Side-chain swaps in a nanobody against an Acetobacter phosphatase-like domain

The target was the beta-lactamase hydrolase-like protein phosphatase-like domain-containing protein from Acetobacter.

Target sequence, possibly a single domain: MKYQAIAPDFAVSAQITANDIPAIKDAGFKTIICNRPDGEEAGQPTAESIGAAAREAGLTFIAIPVASGAAPSSDVKIETQEVLNTLPGPYFAYCRSGNRSAQAWALATQG

Starting nanobody, numbered sequentially along the chain: EVQLVESGGGLVQAGGSLRLFCAASGFTISGYRMAWLRQAPGKRREWVAYILVNGNTHYADSVRDRFTISRDNAKNTVSLQMNSLKPEDTAIYFCAAADLYNGYSIRNIDGFQHWGQGTQVTVSS

Structure prediction before any mutation:
């Protein structure tokens, strides 16, 4: 499982599976953010299935979908800001490649 | 028992105003995202406004600048001030609550764990 730290408390990653959850927990992350809408790819794990595994492991999980090919919306900004202000960090965010997750973070943290 | 109870609906002339109220019992709203959604006859339920745990608000384009959502955590209530009402605002209005820890985007209706019974708003021309 590979991820890229883009801030001291925030990392981004390509698609994960439920089998990655123990490693994410062991790395010290407290909240997983799914930025990938369900159904983008055949065989893609659903956000619900990843979320169930995360919660069973004691992590917090939230889905904040960002459509492929579009910049994150003001809704994504507002929801990401709420997560960063309310749910425990450090944060592990994923989509297909991690790029949308990084864009959502940048949008939520720009002044 | 967890409940959300809406009130304040009714019949109003176009251009008029109504204020909806939602009273919560059995839980405290302070840790919840709160929303108003509406369902017109023959239409899907659509979100109208939501207010996040941190107090930030967001509105559907169709109601922006006419509706104001507010929360009063001390009274455990949420309200929706509706001004400049139009016939297309006619719908059943539902108050709903989503725990931030439930894992759903506020935009996903399946994430709302608690729903009121709805209150009818009818705007006549």

All structures and outcomes here were computed by a predictive model, and none was measured in an assay.

Round 1 made the swap Asn54Asp in CDR2, which came out far ahead in the prediction. The asparagine had only grazed the target's helical residues Glu82 and Asn85. The aspartate rested against Glu82 and hydrogen-bonded to its backbone and to Asn85, while the nanobody's Tyr50 gained contact with target Ile78. A closer fit along the helix probably outweighed the cost of bringing two acids together. This became the working design.

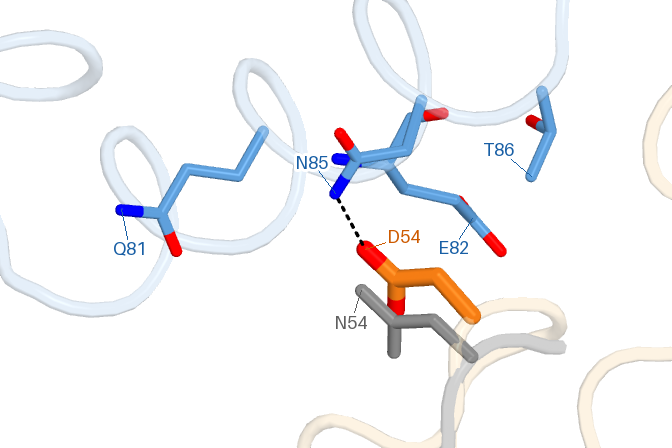
Asn54Asp beside target Glu82 and Asn85, with the old side chain gray, the new one orange and target residues blue. Throughout, dashed lines are the polar contacts of just the one model drawn; a bond that most other predictions lack is treated as absent in the text.

Round 2 tried Asn56Arg in CDR2, and the model judged it less likely to bind than the working design. Arginine preserved the hydrogen bond to target Gln81 and laid its longer chain against Ile78 and Gln81, so the contacts did not explain the setback.

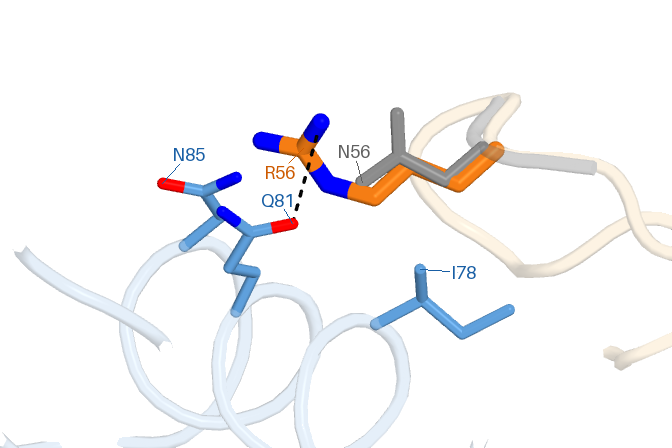
Asn56Arg with target Ile78, Gln81 and Asn85.

Round 3 combined Asn56Gln and His58Leu in CDR2 with Tyr101Glu in CDR3, and fell far behind in the prediction. Gln56 traded target Gln81 for contact with Ile78, including a bond to its backbone. Leu58 still touched Ile78 but could not make histidine's hydrogen bond to target Asp75. Glu101 left target Leu87 and formed a salt bridge with Arg55. Elsewhere in the nanobody, Tyr50 let go of Asp75 and Ile78, and Gly103 lost its backbone bond to target Ala63. The losses apparently outweighed the gains, though no single swap could be blamed.

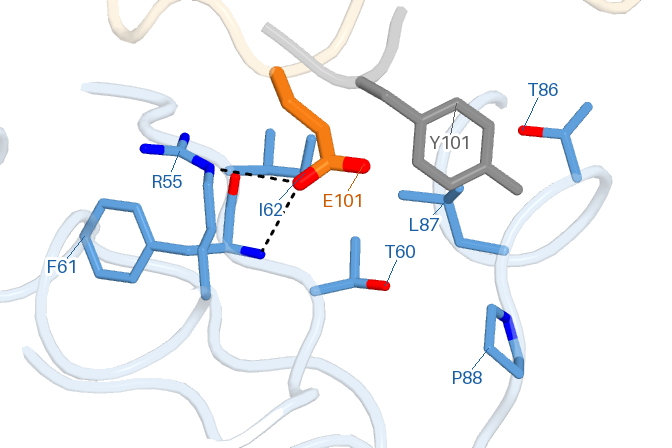
Tyr101Glu among target Arg55, Thr60, Ile62 and Leu87.

In round 4, Leu52Arg and His58Val in CDR2, with Tyr101Asn, made binding far less likely by the model, which could not place the nanobody reliably. Previously Leu52 had lain against target Ile78 and Glu82, His58 had bonded to Asp75, and Tyr101 had covered Thr60 and Leu87. Losing both nonpolar packing and a hydrogen bond was a plausible cause.

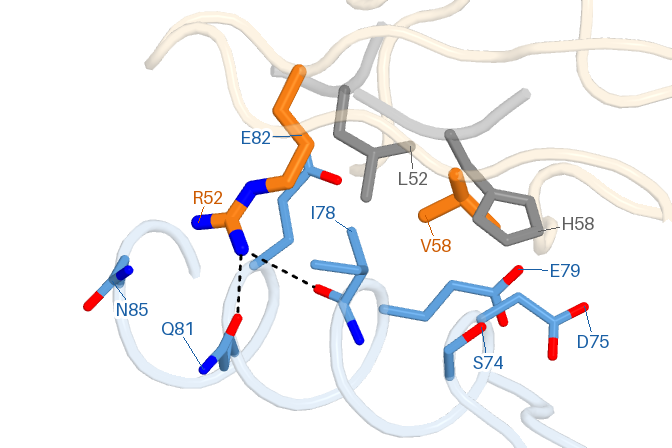
Leu52Arg and His58Val near target Asp75, Ile78 and Glu82.

Round 5 brought Asp54Asn, Asn56Arg and His58Glu together. The prediction put them far behind and gave no dependable complex. The set undid the gain of round 1 and put a carboxylate where histidine had bonded to target Asp75, which may have added repulsion.

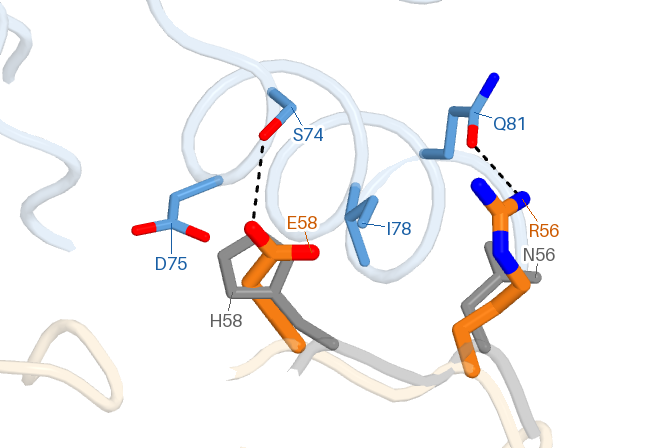
His58Glu and Asn56Arg with target Asp75, Ile78 and Gln81.

With Gly103Trp alone in CDR3, round 6 came out far behind in the prediction, its binding orientation unresolved. Glycine had paired backbone to backbone with Ala63 in a target strand. That close approach probably needed glycine's small size or its freedom of backbone angles.

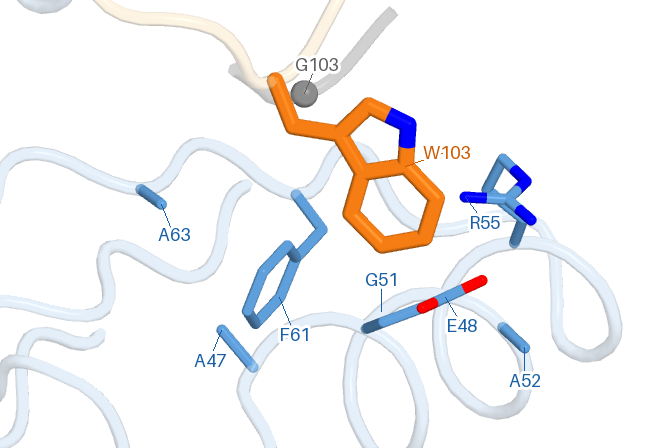
Gly103Trp near target Arg55, Phe61 and Ala63.

Round 7 introduced Asn108Asp in CDR3 and was less likely to bind, by the model. Neither residue made lasting contact with the target, so the interface offered no direct explanation.

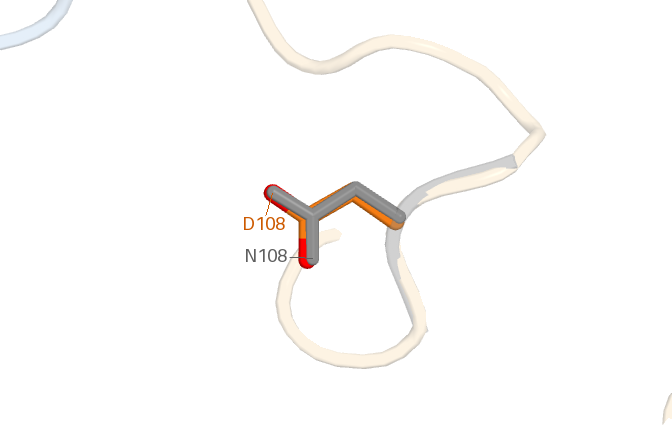
Asn108Asp, with no target residue close enough to be drawn.

Round 8 changed CDR3 with Gly103Val, Ser105Asn and Arg107Tyr, landing far behind in the prediction without a trustworthy arrangement. Gly103 and Ser105 had both bonded to the backbone of target Ala63. Ser105 had also hydrogen-bonded to target Glu79, with which Arg107 formed a salt bridge. Bulkier residues may have disturbed the strand pairing, and tyrosine could not supply the positive charge.

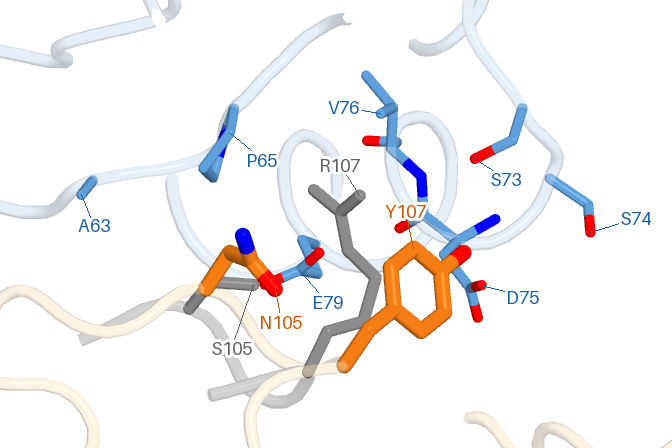
Arg107Tyr and Ser105Asn, laid onto the earlier design's pose, with target Ala63, Pro65, Asp75 and Glu79.

Round 9 made Val53Ala in CDR2, and the model found binding far less likely. The backbone hydrogen bond to target Glu82 survived, but alanine no longer reached Thr86, and the nanobody's Tyr50 lost its contact with Ile78. Valine's branched side chain seemed to help seat the whole loop.

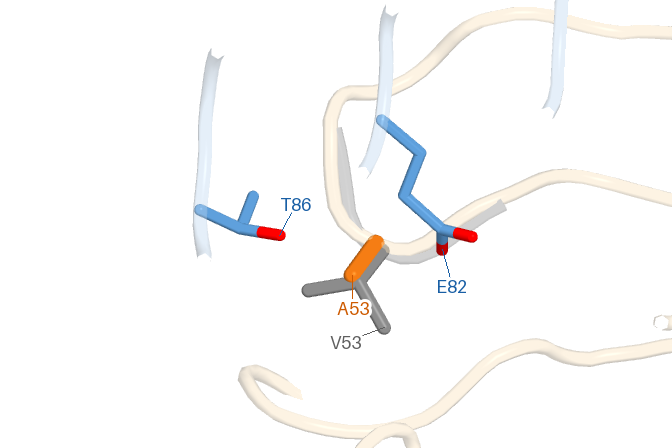
Val53Ala beside target Glu82 and Thr86.

Tyr50Phe in CDR2, the swap of round 10, finished far behind in the prediction and left the docking uncertain. Tyrosine had leaned on target Ile78 and hydrogen-bonded to Asp75. Because phenylalanine lacks only the hydroxyl, the result pointed to that bond as an important anchor.

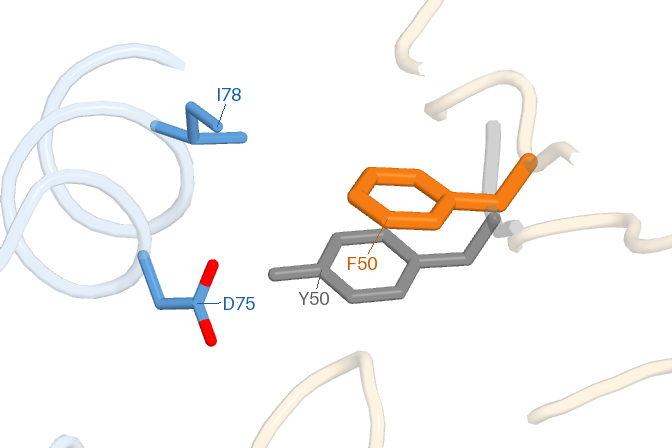
Tyr50Phe beside target Asp75 and Ile78.

Round 11 joined Tyr50Met, Gly103Ile and Arg107Phe. By the model, this variant was far less likely to bind, and no clear complex emerged. The hydrophobic replacements removed the side-chain groups that had bonded to target Asp75 and Glu79, and may have crowded the strand at Ala63.

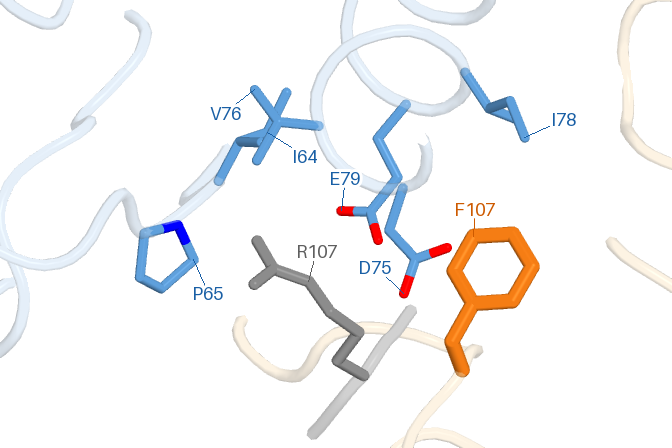
Arg107Phe near target Pro65, Asp75 and Glu79.

In round 12, Arg33Glu in CDR1, Tyr50Asn in CDR2 and Tyr104Phe in CDR3 trailed far behind in the prediction, with no settled placement. Arg33 had formed a salt bridge with target Glu82, so reversing its charge probably brought repulsion. Asn50 was likely too short to replace tyrosine at Asp75, while Tyr104 had only brushed target Ile62 and Ala63. Their effects could not be separated.

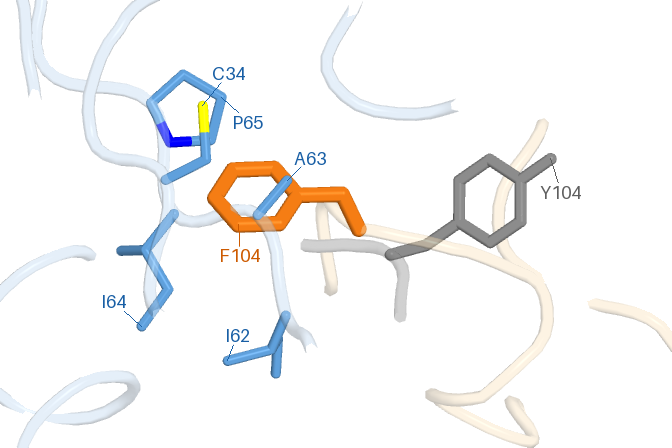
Tyr104Phe, laid onto the earlier design's pose, near target Ile62, Ala63 and Pro65.

Round 13 paired Tyr50Met with the CDR3 swaps Asn102Asp and Ser105Val. The model rated binding far less likely and was unsure where the nanobody sat. Asn102 had scarcely met target Arg55, but the other swaps removed hydroxyls suited to target Asp75 and Glu79, which seemed the likelier trouble.

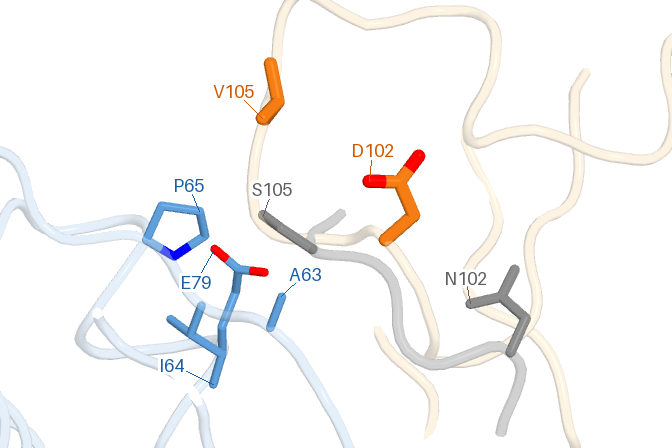
Ser105Val and Asn102Asp, laid onto the earlier design's pose, with target Ala63, Pro65 and Glu79.

Round 14 tested Leu52His and Asp54Gln with Leu100Ile in CDR3, and came out far behind in the prediction, lacking a reliable structure. All three original residues had touched target Glu82, with Leu52 also on Ile78, Asp54 on Asn85 and Leu100 on Leu87. Reshaping them together may have spoiled the fit around the helix.

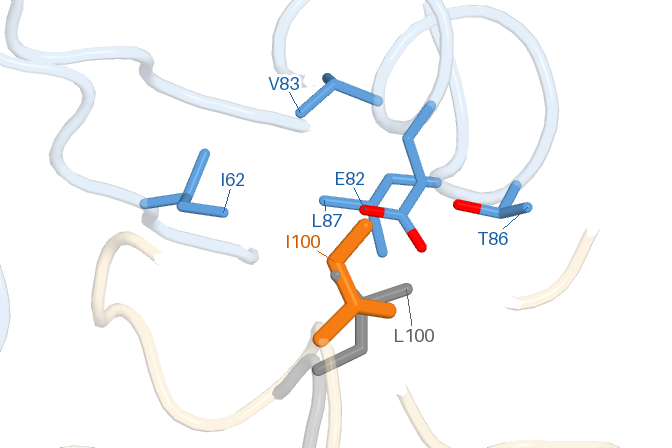
Leu100Ile among target Glu82, Thr86 and Leu87.

Val53Ile, Asp54Lys and Tyr101Glu made up round 15, which was far less likely to bind by the model and had no convincing orientation. The swaps enlarged the residue against target Thr86, reversed the charge beside Asn85, and removed the ring from Thr60 and Leu87. Any of these could have contributed.

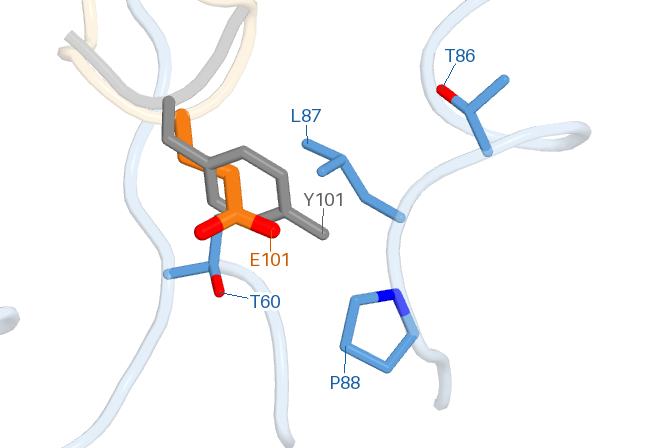
Tyr101Glu near target Thr60, Thr86 and Leu87.

Round 16 combined Asn56Arg and His58Asn with Gln113Glu in CDR3, and came out ahead in the prediction. Arg56 kept the bond to target Gln81 and added packing on Ile78 and Gln81. Asn58 retained histidine's bond to target Asp75 and its contact with Ile78, and its amide also bonded to Ser74. The nanobody's Tyr50 settled against Asp75, while Arg107 moved its salt bridge from Glu79 to Asp75 and released the backbone of target Pro65. Position 113 had no persistent contact before or after.

Since Asn56Arg alone had fallen behind, the benefit presumably depended on its companions. Asn58 was the more visible candidate, but nothing isolated it from Glu113. All three swaps joined Asp54 in the working design.

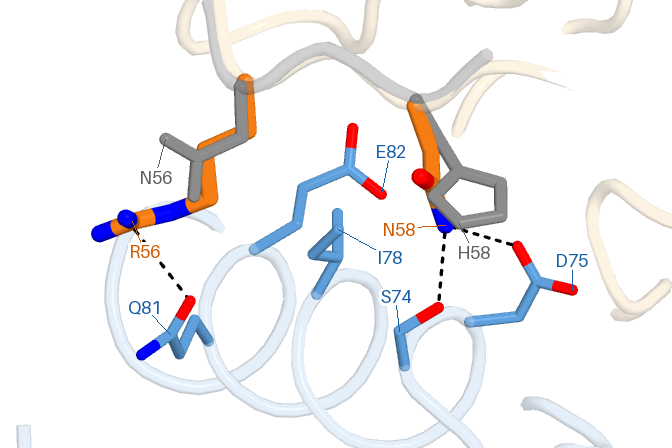
His58Asn and Asn56Arg with target Ser74, Asp75, Ile78 and Gln81.

Round 17 applied Asp54Lys to this working design, and the prediction placed it far behind. Aspartate had sat close to the like charge of target Glu82, so lysine might have looked attractive. Yet lysine formed no salt bridge there, abandoning Glu82 and the Asn85 hydrogen bond to rest on Thr86. The nanobody also lost Arg33's salt bridge to Glu82, Tyr50's packing on Ile78 and Arg56's packing on Gln81. Length and bonding geometry appeared to matter more than charge matching.

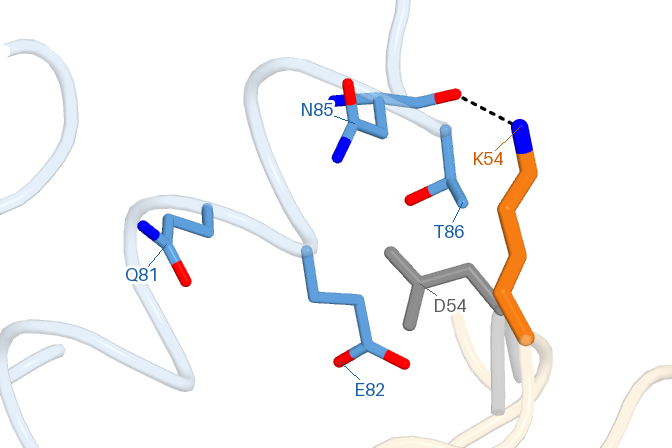
Asp54Lys beside target Glu82, Asn85 and Thr86.

In round 18, Thr57Met and Asn58Ile in CDR2, with Ile106Arg in CDR3, left the nanobody far less likely to bind by the model, and without a well-defined complex. Thr57 had only skimmed target Ile78. Isoleucine at 58 could not reproduce the amide's bonds to Ser74 and Asp75, and arginine may have disrupted the packing and backbone bond that Ile106 had made with target Glu79.

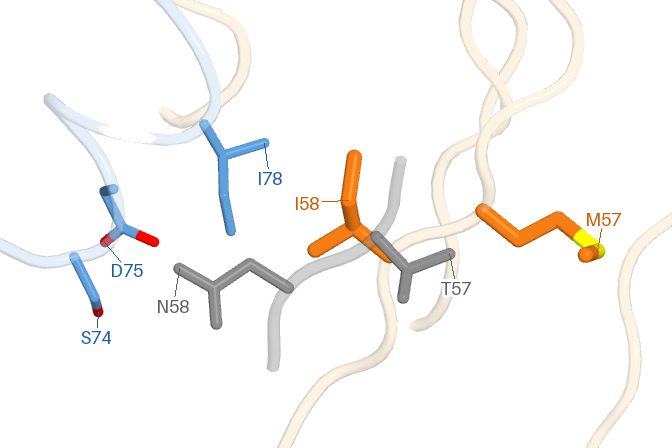
Asn58Ile and Thr57Met near target Ser74, Asp75 and Ile78.

The best design overall came from round 16 and carried Asn54Asp, Asn56Arg, His58Asn and Gln113Glu. It stood far ahead of the starting nanobody in the prediction, with a confidently modelled interface.

Final sequence: EVQLVESGGGLVQAGGSLRLFCAASGFTISGYRMAWLRQAPGKRREWVAYILVDGRTNYADSVRDRFTISRDNAKNTVSLQMNSLKPEDTAIYFCAAADLYNGYSIRNIDGFEHWGQGTQVTVSS

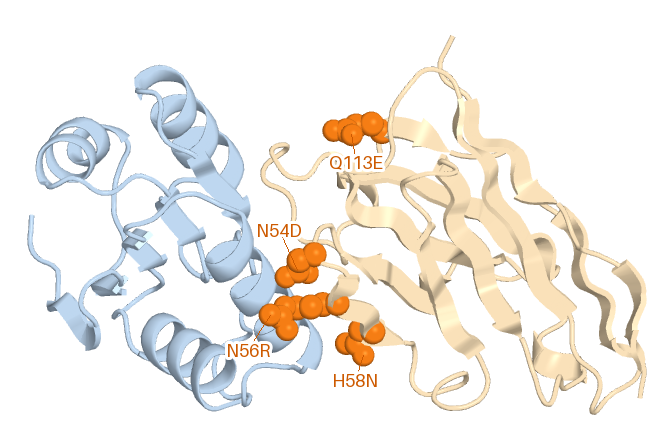
The whole final complex, with the target pale blue, the nanobody pale orange and side chains that differ from the start as orange spheres.

Overall, the predictions favored a binder that met the target's acidic helix, at Asp75, Glu79 and Glu82, with well-placed hydrogen-bond donors and positive charges. On the nanobody these were the hydroxyls of Tyr50 and Ser105, arginines at 33 and 107, and a polar residue at 58. Nonpolar packing came from Leu52 on target Ile78, Ile106 against Glu79, and Leu100 and Tyr101 on Leu87. Single swaps gave the firmest support to tyrosine at 50, valine at 53, a short aspartate at 54 beside target Asn85, and glycine at 103 against the strand at Ala63. The other preferences rested on contacts and combined swaps, and Arg56 was favored only alongside Asn58 and Glu113. The predictions went against adding bulk at 103, trimming Val53, stripping polar groups from the partners of Asp75 and Glu79, and placing lysine at 54 despite the acid nearby.